Engineer: The target is the molybdopterin synthase sulfur carrier subunit from Reichenbachiella: MSDFQIKVVAFGIARDIMGGKQLELVVQEGATVSIAMSLLKEKFPAFEQLTSLNLAINEEYVNGDYQIKSGDELVLIPPVSGG

The starting nanobody, numbered sequentially, is: QVQLQESGGGLVQAGGSLRLSCAASGRPISNYAMGWYRQAPGKEREFVATIRQGGATNYADSVKGRFTISRDNAKNTVYLQMNSLKPEDTAVYYCAAITHVRKYDTGRNLNGPDYWGQGTQVTVSS

Here is the predicted structure of the unmutated complex.
């Protein structure tokens, strides 16, 4: 079993929280989106204060149960007015 | 959120062996790279060994060939097998958990340990 890197891309307030528009996160094969968000919250505790955050993989909305695959791009989309 | 507790330290004669354990709770260690660090009296804490989520290992030059880091994800435990111990290995040994995060926009590497155990004393007598 190996690990791999995924790209995490942020919009809106999520970009402010991460201090940039994208980053790499290392996860183990079998990791879910929930695990990835947990790791991000450990590095960026301000994510815990968001009441709603939409998550997408490869342009499709996903929930925390989605099992991440090598090559996936995780997108963090906060709720915004008109958005 | 992960809590780490080391055990297995003690007093050992030079040339002897010890196995340290690091029991984790709160989160599966499969989420993290895990590491061992040590701090001798009056010195800075120093890197000893790491093992990545996928099992790849890295060692400080001073311990290569003598120490072996391993992980048992099912038991949520990390080990450090220390052989051919020398008096200069005397230190408090700390288990650590690391999230690997690197920002593309700034190039800043955020890979340092996020969580630390309380430490276990290893004393090697001549």
């Amino acid at each position: 079993m190996s690990d791999f890197q995924i790209k995490v891309v942020a919009f809106g307030i999520a970009r402010d929280i991460m201090g940039g528009k994208q980053l790499e996160l290392v996860v183990q094969e079998g990791a879910t989106v929930s695990i990835a968000m947990s790791l991000l919250k450990e590095k960026f505790p301000a994510f815990e204060q968001l009441t709603s955050l939409n998550l997408a993989i490869n342009e499709e909305y996903v929930n925390g149960d989605y099992q991440i695959k090598s090559g996936d791009e995780l997108v963090l989309i906060p709720p915004v007015s008109g958005g | 959120q992960v809590q780490l507790q080391e055990s297995g330290g003690g007093l050992v004669q030079a040339g002897g062996s010890l196995r340290l354990s690091c029991a984790a709770s709160g989160r599966p260690i499969s989420n993290y790279a895990m590491g061992w660090y040590r701090q001798a009296p009056g010195k800075e804490r120093e890197f000893v060994a790491t093992i990545r989520q996928g099992g790849a290992t890295n060692y400080a030059d001073s311990v290569k060939g003598r120490f072996t880091i391993s992980r048992d994800n099912a038991k949520n435990t990390v080990y450090l097998q220390m052989n051919s111990l020398k008096p200069e290995d005397t230190a408090v040994y700390y288990c650590a958990a690391i999230t690997h995060v690197r920002k593309y926009d700034t190039g800043r590497n955020l890979n340092g340990p996020d969580y630390w155990g309380q430490g276990t004393q290893v004393t090697v007598s001549s």

Analyst: All structures and binding effects here are computed predictions rather than measurements.

Engineer: What does R52H do to the binder's affinity for the target?

Analyst: It lowers predicted affinity. R52, in CDR2, packs against the target's D3 and forms a salt bridge with it. The mutant has no reliable pose, but a shorter, mostly neutral histidine probably cannot keep that bridge.

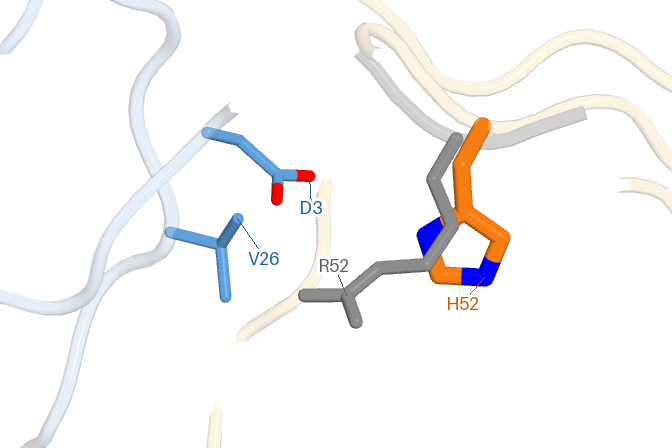
R52H is shown with the old side chain gray, the new one orange, and target residues D3 and V26 blue. In every panel, a dashed line is a polar contact in that particular model; the text goes by what most predictions agree on, which may be fewer bonds.

Engineer: True or false: R52K strengthens binding.

Analyst: False; predicted binding gets weaker, and the binder's placement becomes uncertain. Lysine keeps the positive charge, so the target's D3 may also need the reach and shape of arginine's guanidinium group.

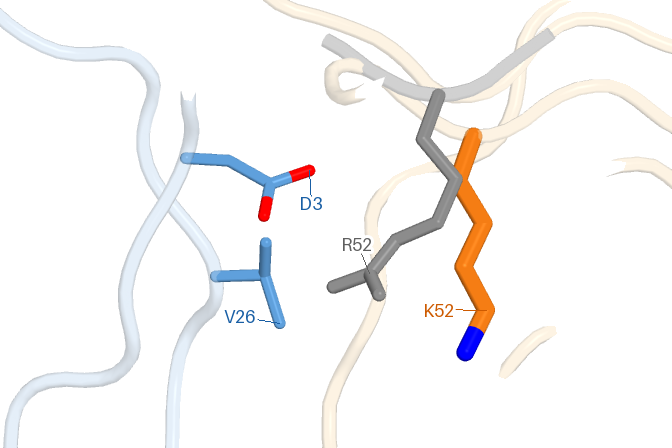
R52K appears beside target residues D3 and V26.

Engineer: Does binding get worse or better with Q53L?

Analyst: Worse, the predictions say. Q53 in CDR2 rests against the target's D3 and Q28 and hydrogen-bonds to its V26 backbone. No dependable pose emerges for leucine, whose side chain cannot make that bond.

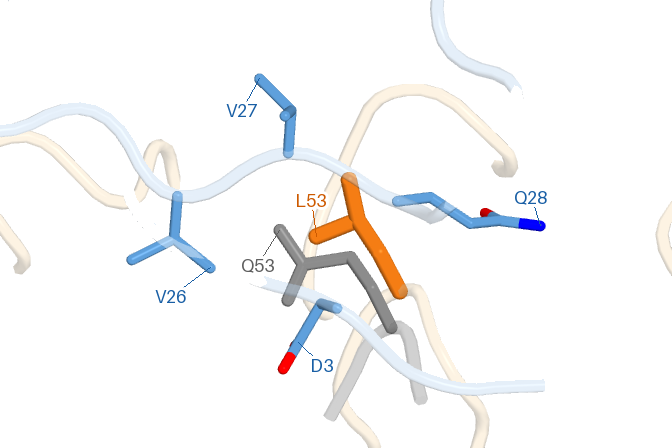
Q53L is shown with target residues D3, V26, V27 and Q28.

Engineer: How does R27H affect affinity?

Analyst: It is predicted to lower it. R27 in CDR1 only grazes the target's S38 and E42, and the mutant cannot be placed reliably, so the contacts don't explain the loss.

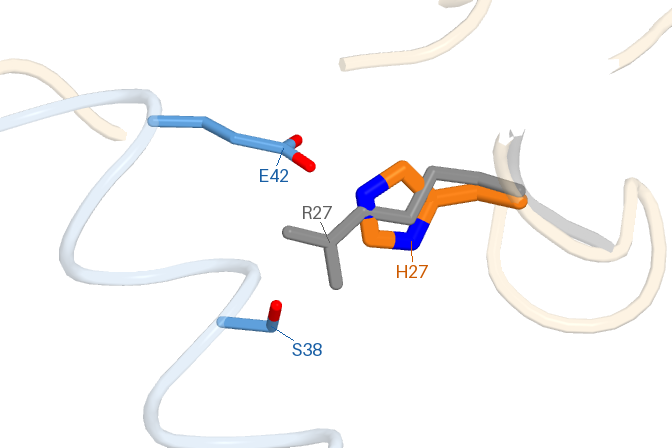
R27H is overlaid on the starting pose near target residues S38 and E42.

Engineer: True or false: R52Y improves binding.

Analyst: False; modelled binding weakens, with no trustworthy pose. Tyrosine offers bulk but no positive charge for the target's D3. Alongside histidine and lysine, it suggests that both arginine's charge and its shape matter.

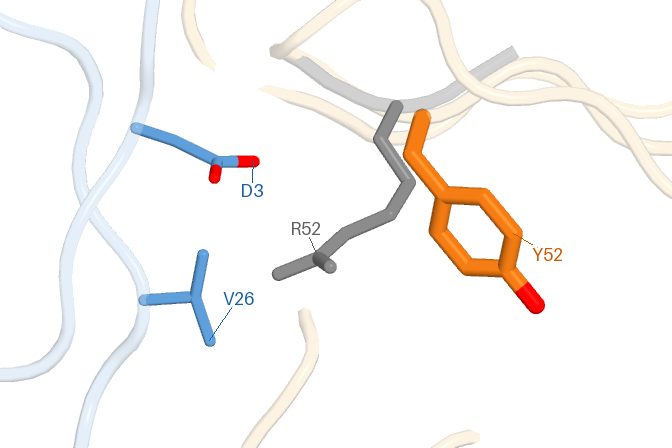
R52Y appears with target residues D3 and V26.

Engineer: Is binding worse or better with Y104F?

Analyst: Worse, as computed. Y104 in CDR3 lies against the target's K7, Q22, L23 and E24, pairs backbones with Q22 and hydrogen-bonds to E24. Removing the hydroxyl might cost that last bond, but the mutant's pose is too uncertain to tell.

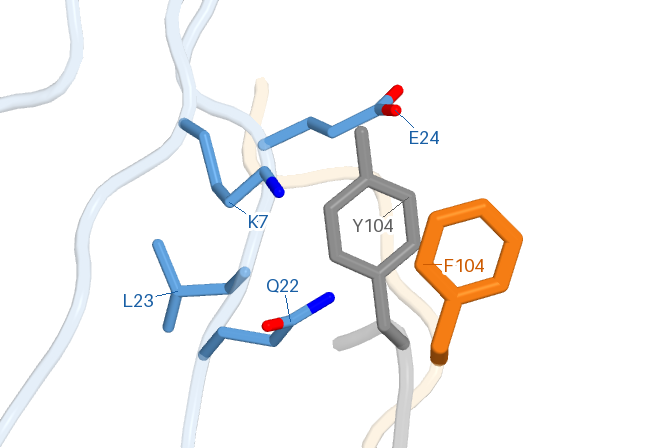
Y104F is shown among target residues K7, Q22, L23 and E24.

Engineer: What does V101W do to affinity?

Analyst: Predicted affinity falls. V101 in CDR3 nestles against the target's L23, K43 and F44. No convincing pose emerges with tryptophan, which is plausibly too large for that space.

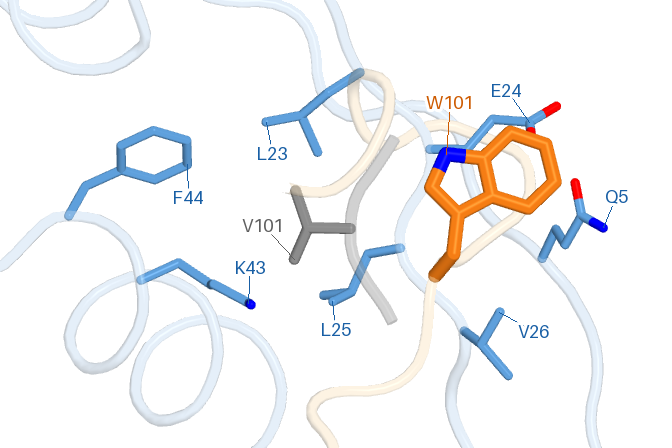
V101W is overlaid on the starting pose near target residues including L23, K43 and F44.

Engineer: True or false: L110Y strengthens binding.

Analyst: False; binding is expected to weaken. L110 in CDR3 touches the target's F44, and its backbone hydrogen-bonds to the target's K43. The mutant's placement is unclear, though a larger, rigid ring may disturb both contacts.

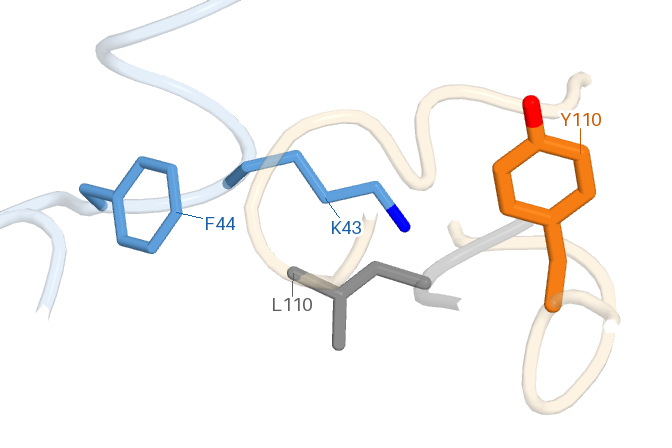
L110Y is laid onto the starting pose beside target residues K43 and F44.

Engineer: Does L110E make binding worse or better?

Analyst: Worse in the predictions, again without a reliable pose. Although the target's K43 is nearby, a carboxylate is a poor partner for its F44. Both replacements suggest a preference for a moderately sized, nonpolar side chain.

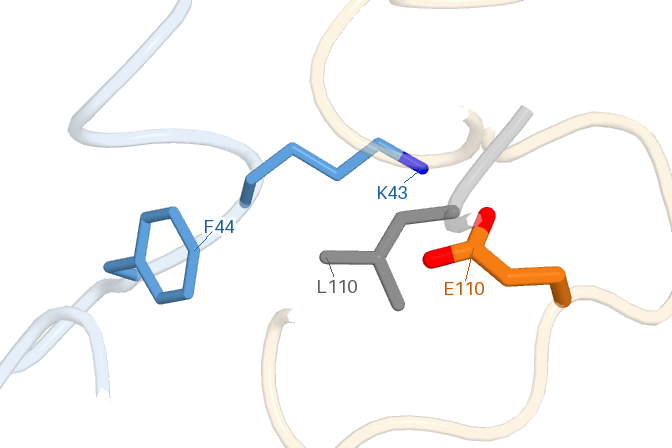
L110E is laid onto the starting pose beside target residues K43 and F44.

Engineer: What happens to affinity with D114E?

Analyst: Computed affinity drops. D114 in CDR3 sits against the target's K43 in a salt bridge. Glutamate keeps the charge, so its extra length may be the problem, but there is no dependable pose to check.

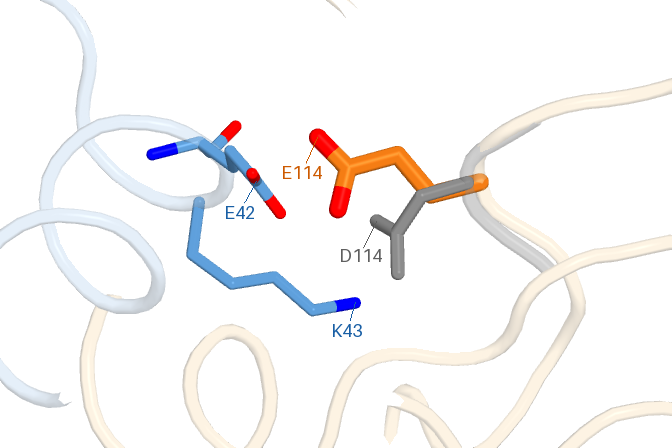
D114E is overlaid on the starting pose near target residues E42 and K43.

Engineer: True or false: D105L tightens binding.

Analyst: False; predicted binding is weaker. D105 in CDR3 hydrogen-bonds to the backbone of the target's K21. The mutant's pose is unresolved, but leucine lacks a polar group to hold that anchor.

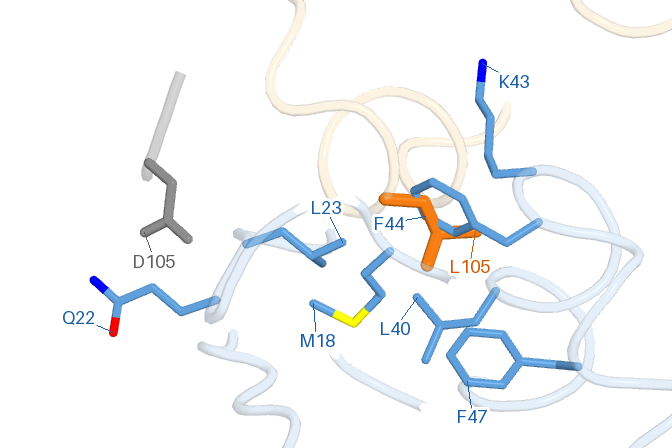
D105L is laid onto the starting pose with target residues including M18, Q22, L23 and F44.

Engineer: Is Y32N worse or better for binding?

Analyst: Worse, as modelled. Y32 in CDR1 leans on L39 in a target helix. The mutant cannot be placed with confidence; small, polar asparagine probably covers that leucine poorly. The starting design is still the running best.

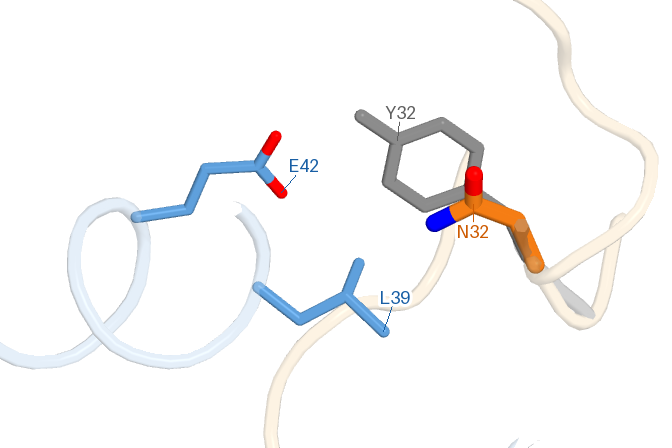
Y32N is overlaid on the starting pose near target residues L39 and E42.

Engineer: What does T99I do to affinity?

Analyst: It raises predicted affinity greatly. T99 in CDR3 contacts the target's L39 and K43. Isoleucine keeps both, reaches the target's E42 and adds a hydrogen bond from its own backbone to K43. It is branched like threonine but larger and nonpolar, which likely suits the leucine and the hydrocarbon stems of the charged residues. T99I becomes the running best.

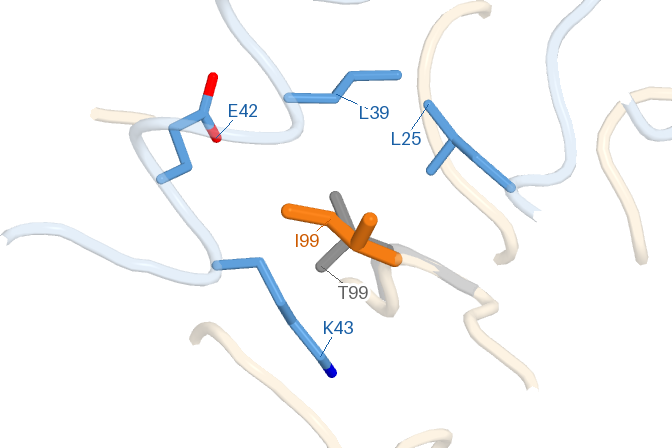
T99I is shown with target residues L25, L39, E42 and K43.

Engineer: True or false: adding K103I strengthens binding.

Analyst: True, predicted binding improves. K103 in CDR3 hydrogen-bonds to the target backbone at M18 and G19, whereas isoleucine settles against the target's L23. Nearby, the binder's D105 gains packing with the target's G20 and K21 and recovers its K21 backbone bond, absent in the T99I structure. Nonpolar contact and a better seated loop may outweigh the lost bonds. The running best is now T99I/K103I.

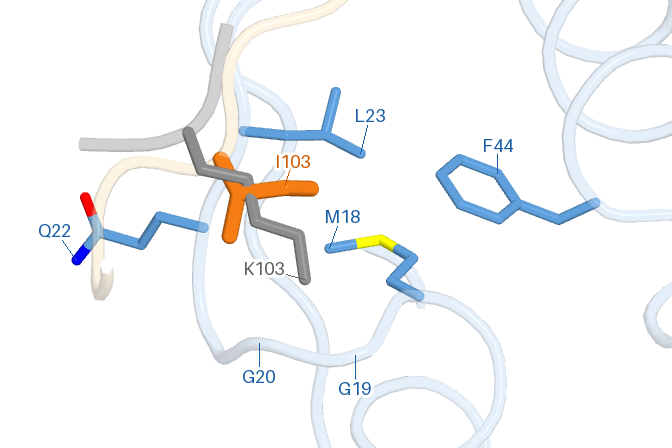
K103I appears with target residues including M18, G19, G20 and L23.

Engineer: Does binding get worse or better on adding Y104L?

Analyst: Better, by prediction. In the running best, Y104 contacts only the target's Q22, through packing and a backbone hydrogen bond. Leucine keeps these and also touches the target's K7, L23 and E24. It may fit this strand surface better than a ring, though Y104F belongs to a different background. The hydroxyl appears dispensable here, and T99I/K103I/Y104L carries forward.

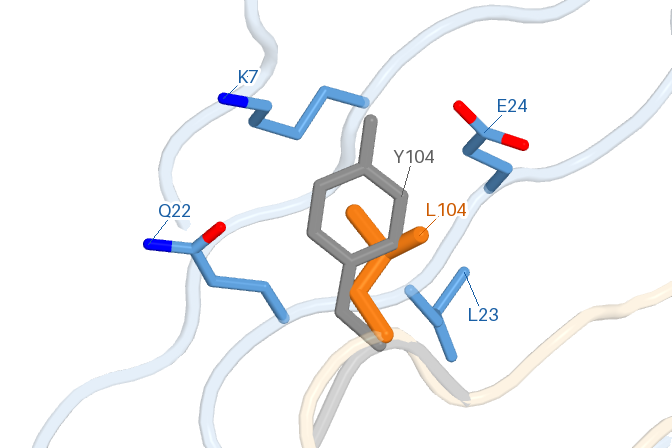
Y104L is shown among target residues K7, Q22, L23 and E24.

Engineer: How does V101I change affinity?

Analyst: Not meaningfully; predicted affinity holds steady. Valine now touches the target's L23 and K43, and isoleucine adds L25 and F44. However, the binder's I99 loses its packing against K43, so the changes may cancel. The running best keeps valine.

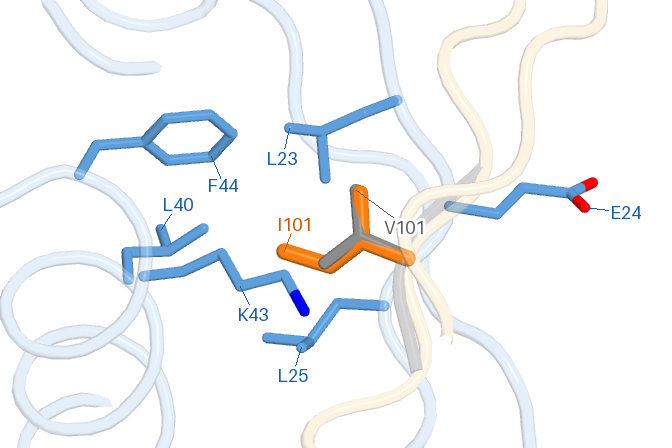
V101I appears with target residues including L23, L25, K43 and F44.

Engineer: True or false: D105F strengthens binding.

Analyst: False; computed binding weakens. Aspartate lies against the target's G20 and K21 and hydrogen-bonds to the backbone of K21 and Q22. Phenylalanine touches K21 and Q22 but makes neither bond. As with D105L, this suggests that the exposed backbone needs a polar partner. D105 stays.

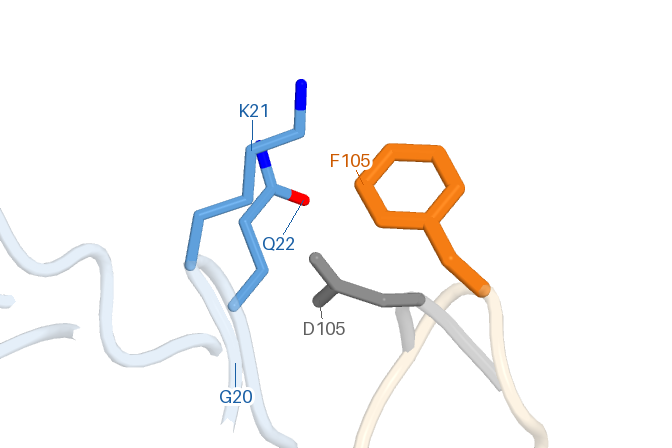
D105F is shown beside target residues G20, K21 and Q22.

Engineer: Is binding worse or better with Y115H?

Analyst: Most likely neither, going by the predictions. Y115 in CDR3 both rests against and hydrogen-bonds to the target's E42. Histidine keeps only the bond, suggesting that the packing adds little. The running best retains tyrosine.

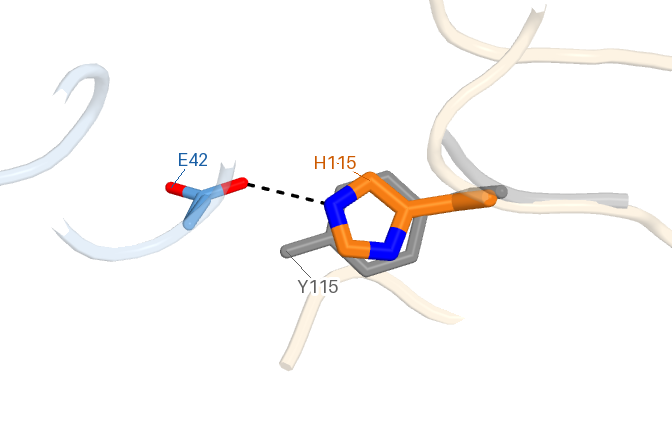
Y115H appears beside target residue E42.

Engineer: Which design ranks highest overall?

Analyst: T99I/K103I/Y104L, which is predicted to bind far better than the start and has a confidently modelled interface: QVQLQESGGGLVQAGGSLRLSCAASGRPISNYAMGWYRQAPGKEREFVATIRQGGATNYADSVKGRFTISRDNAKNTVYLQMNSLKPEDTAVYYCAAIIHVRILDTGRNLNGPDYWGQGTQVTVSS

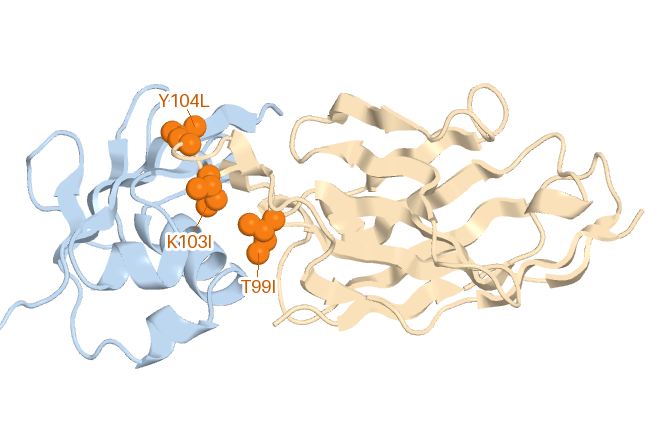
The final complex shows the target in pale blue and the binder in pale orange, with the T99I/K103I/Y104L side chains as orange spheres.

Engineer: What does this target want from a binder?

Analyst: The predictions favor a CDR3 running along a target strand, with binder positions 100, 102 and 104 pairing backbones with the target's V26, E24 and Q22. Around that pairing they favor aliphatic side chains: I99 against the target's L39, E42 and K43, valine or isoleucine at 101 and isoleucine at 103 against its L23, L104 across its strands, and L110 on its F44.

They also favor closely matched polar partners: R52 for the target's D3, D114 for its K43, and Q53 and D105 for its backbone. In CDR1, Y32 covers the target's L39, and R27 forms a salt bridge with its E42 in the final complex. Either tyrosine or histidine at binder position 115 can hydrogen-bond to that glutamate.

The predictions argue against large rings at 101 or 110, an acid at 110, nonpolar side chains at 53 or 105, and assuming that the same charge is enough at 52 or 114.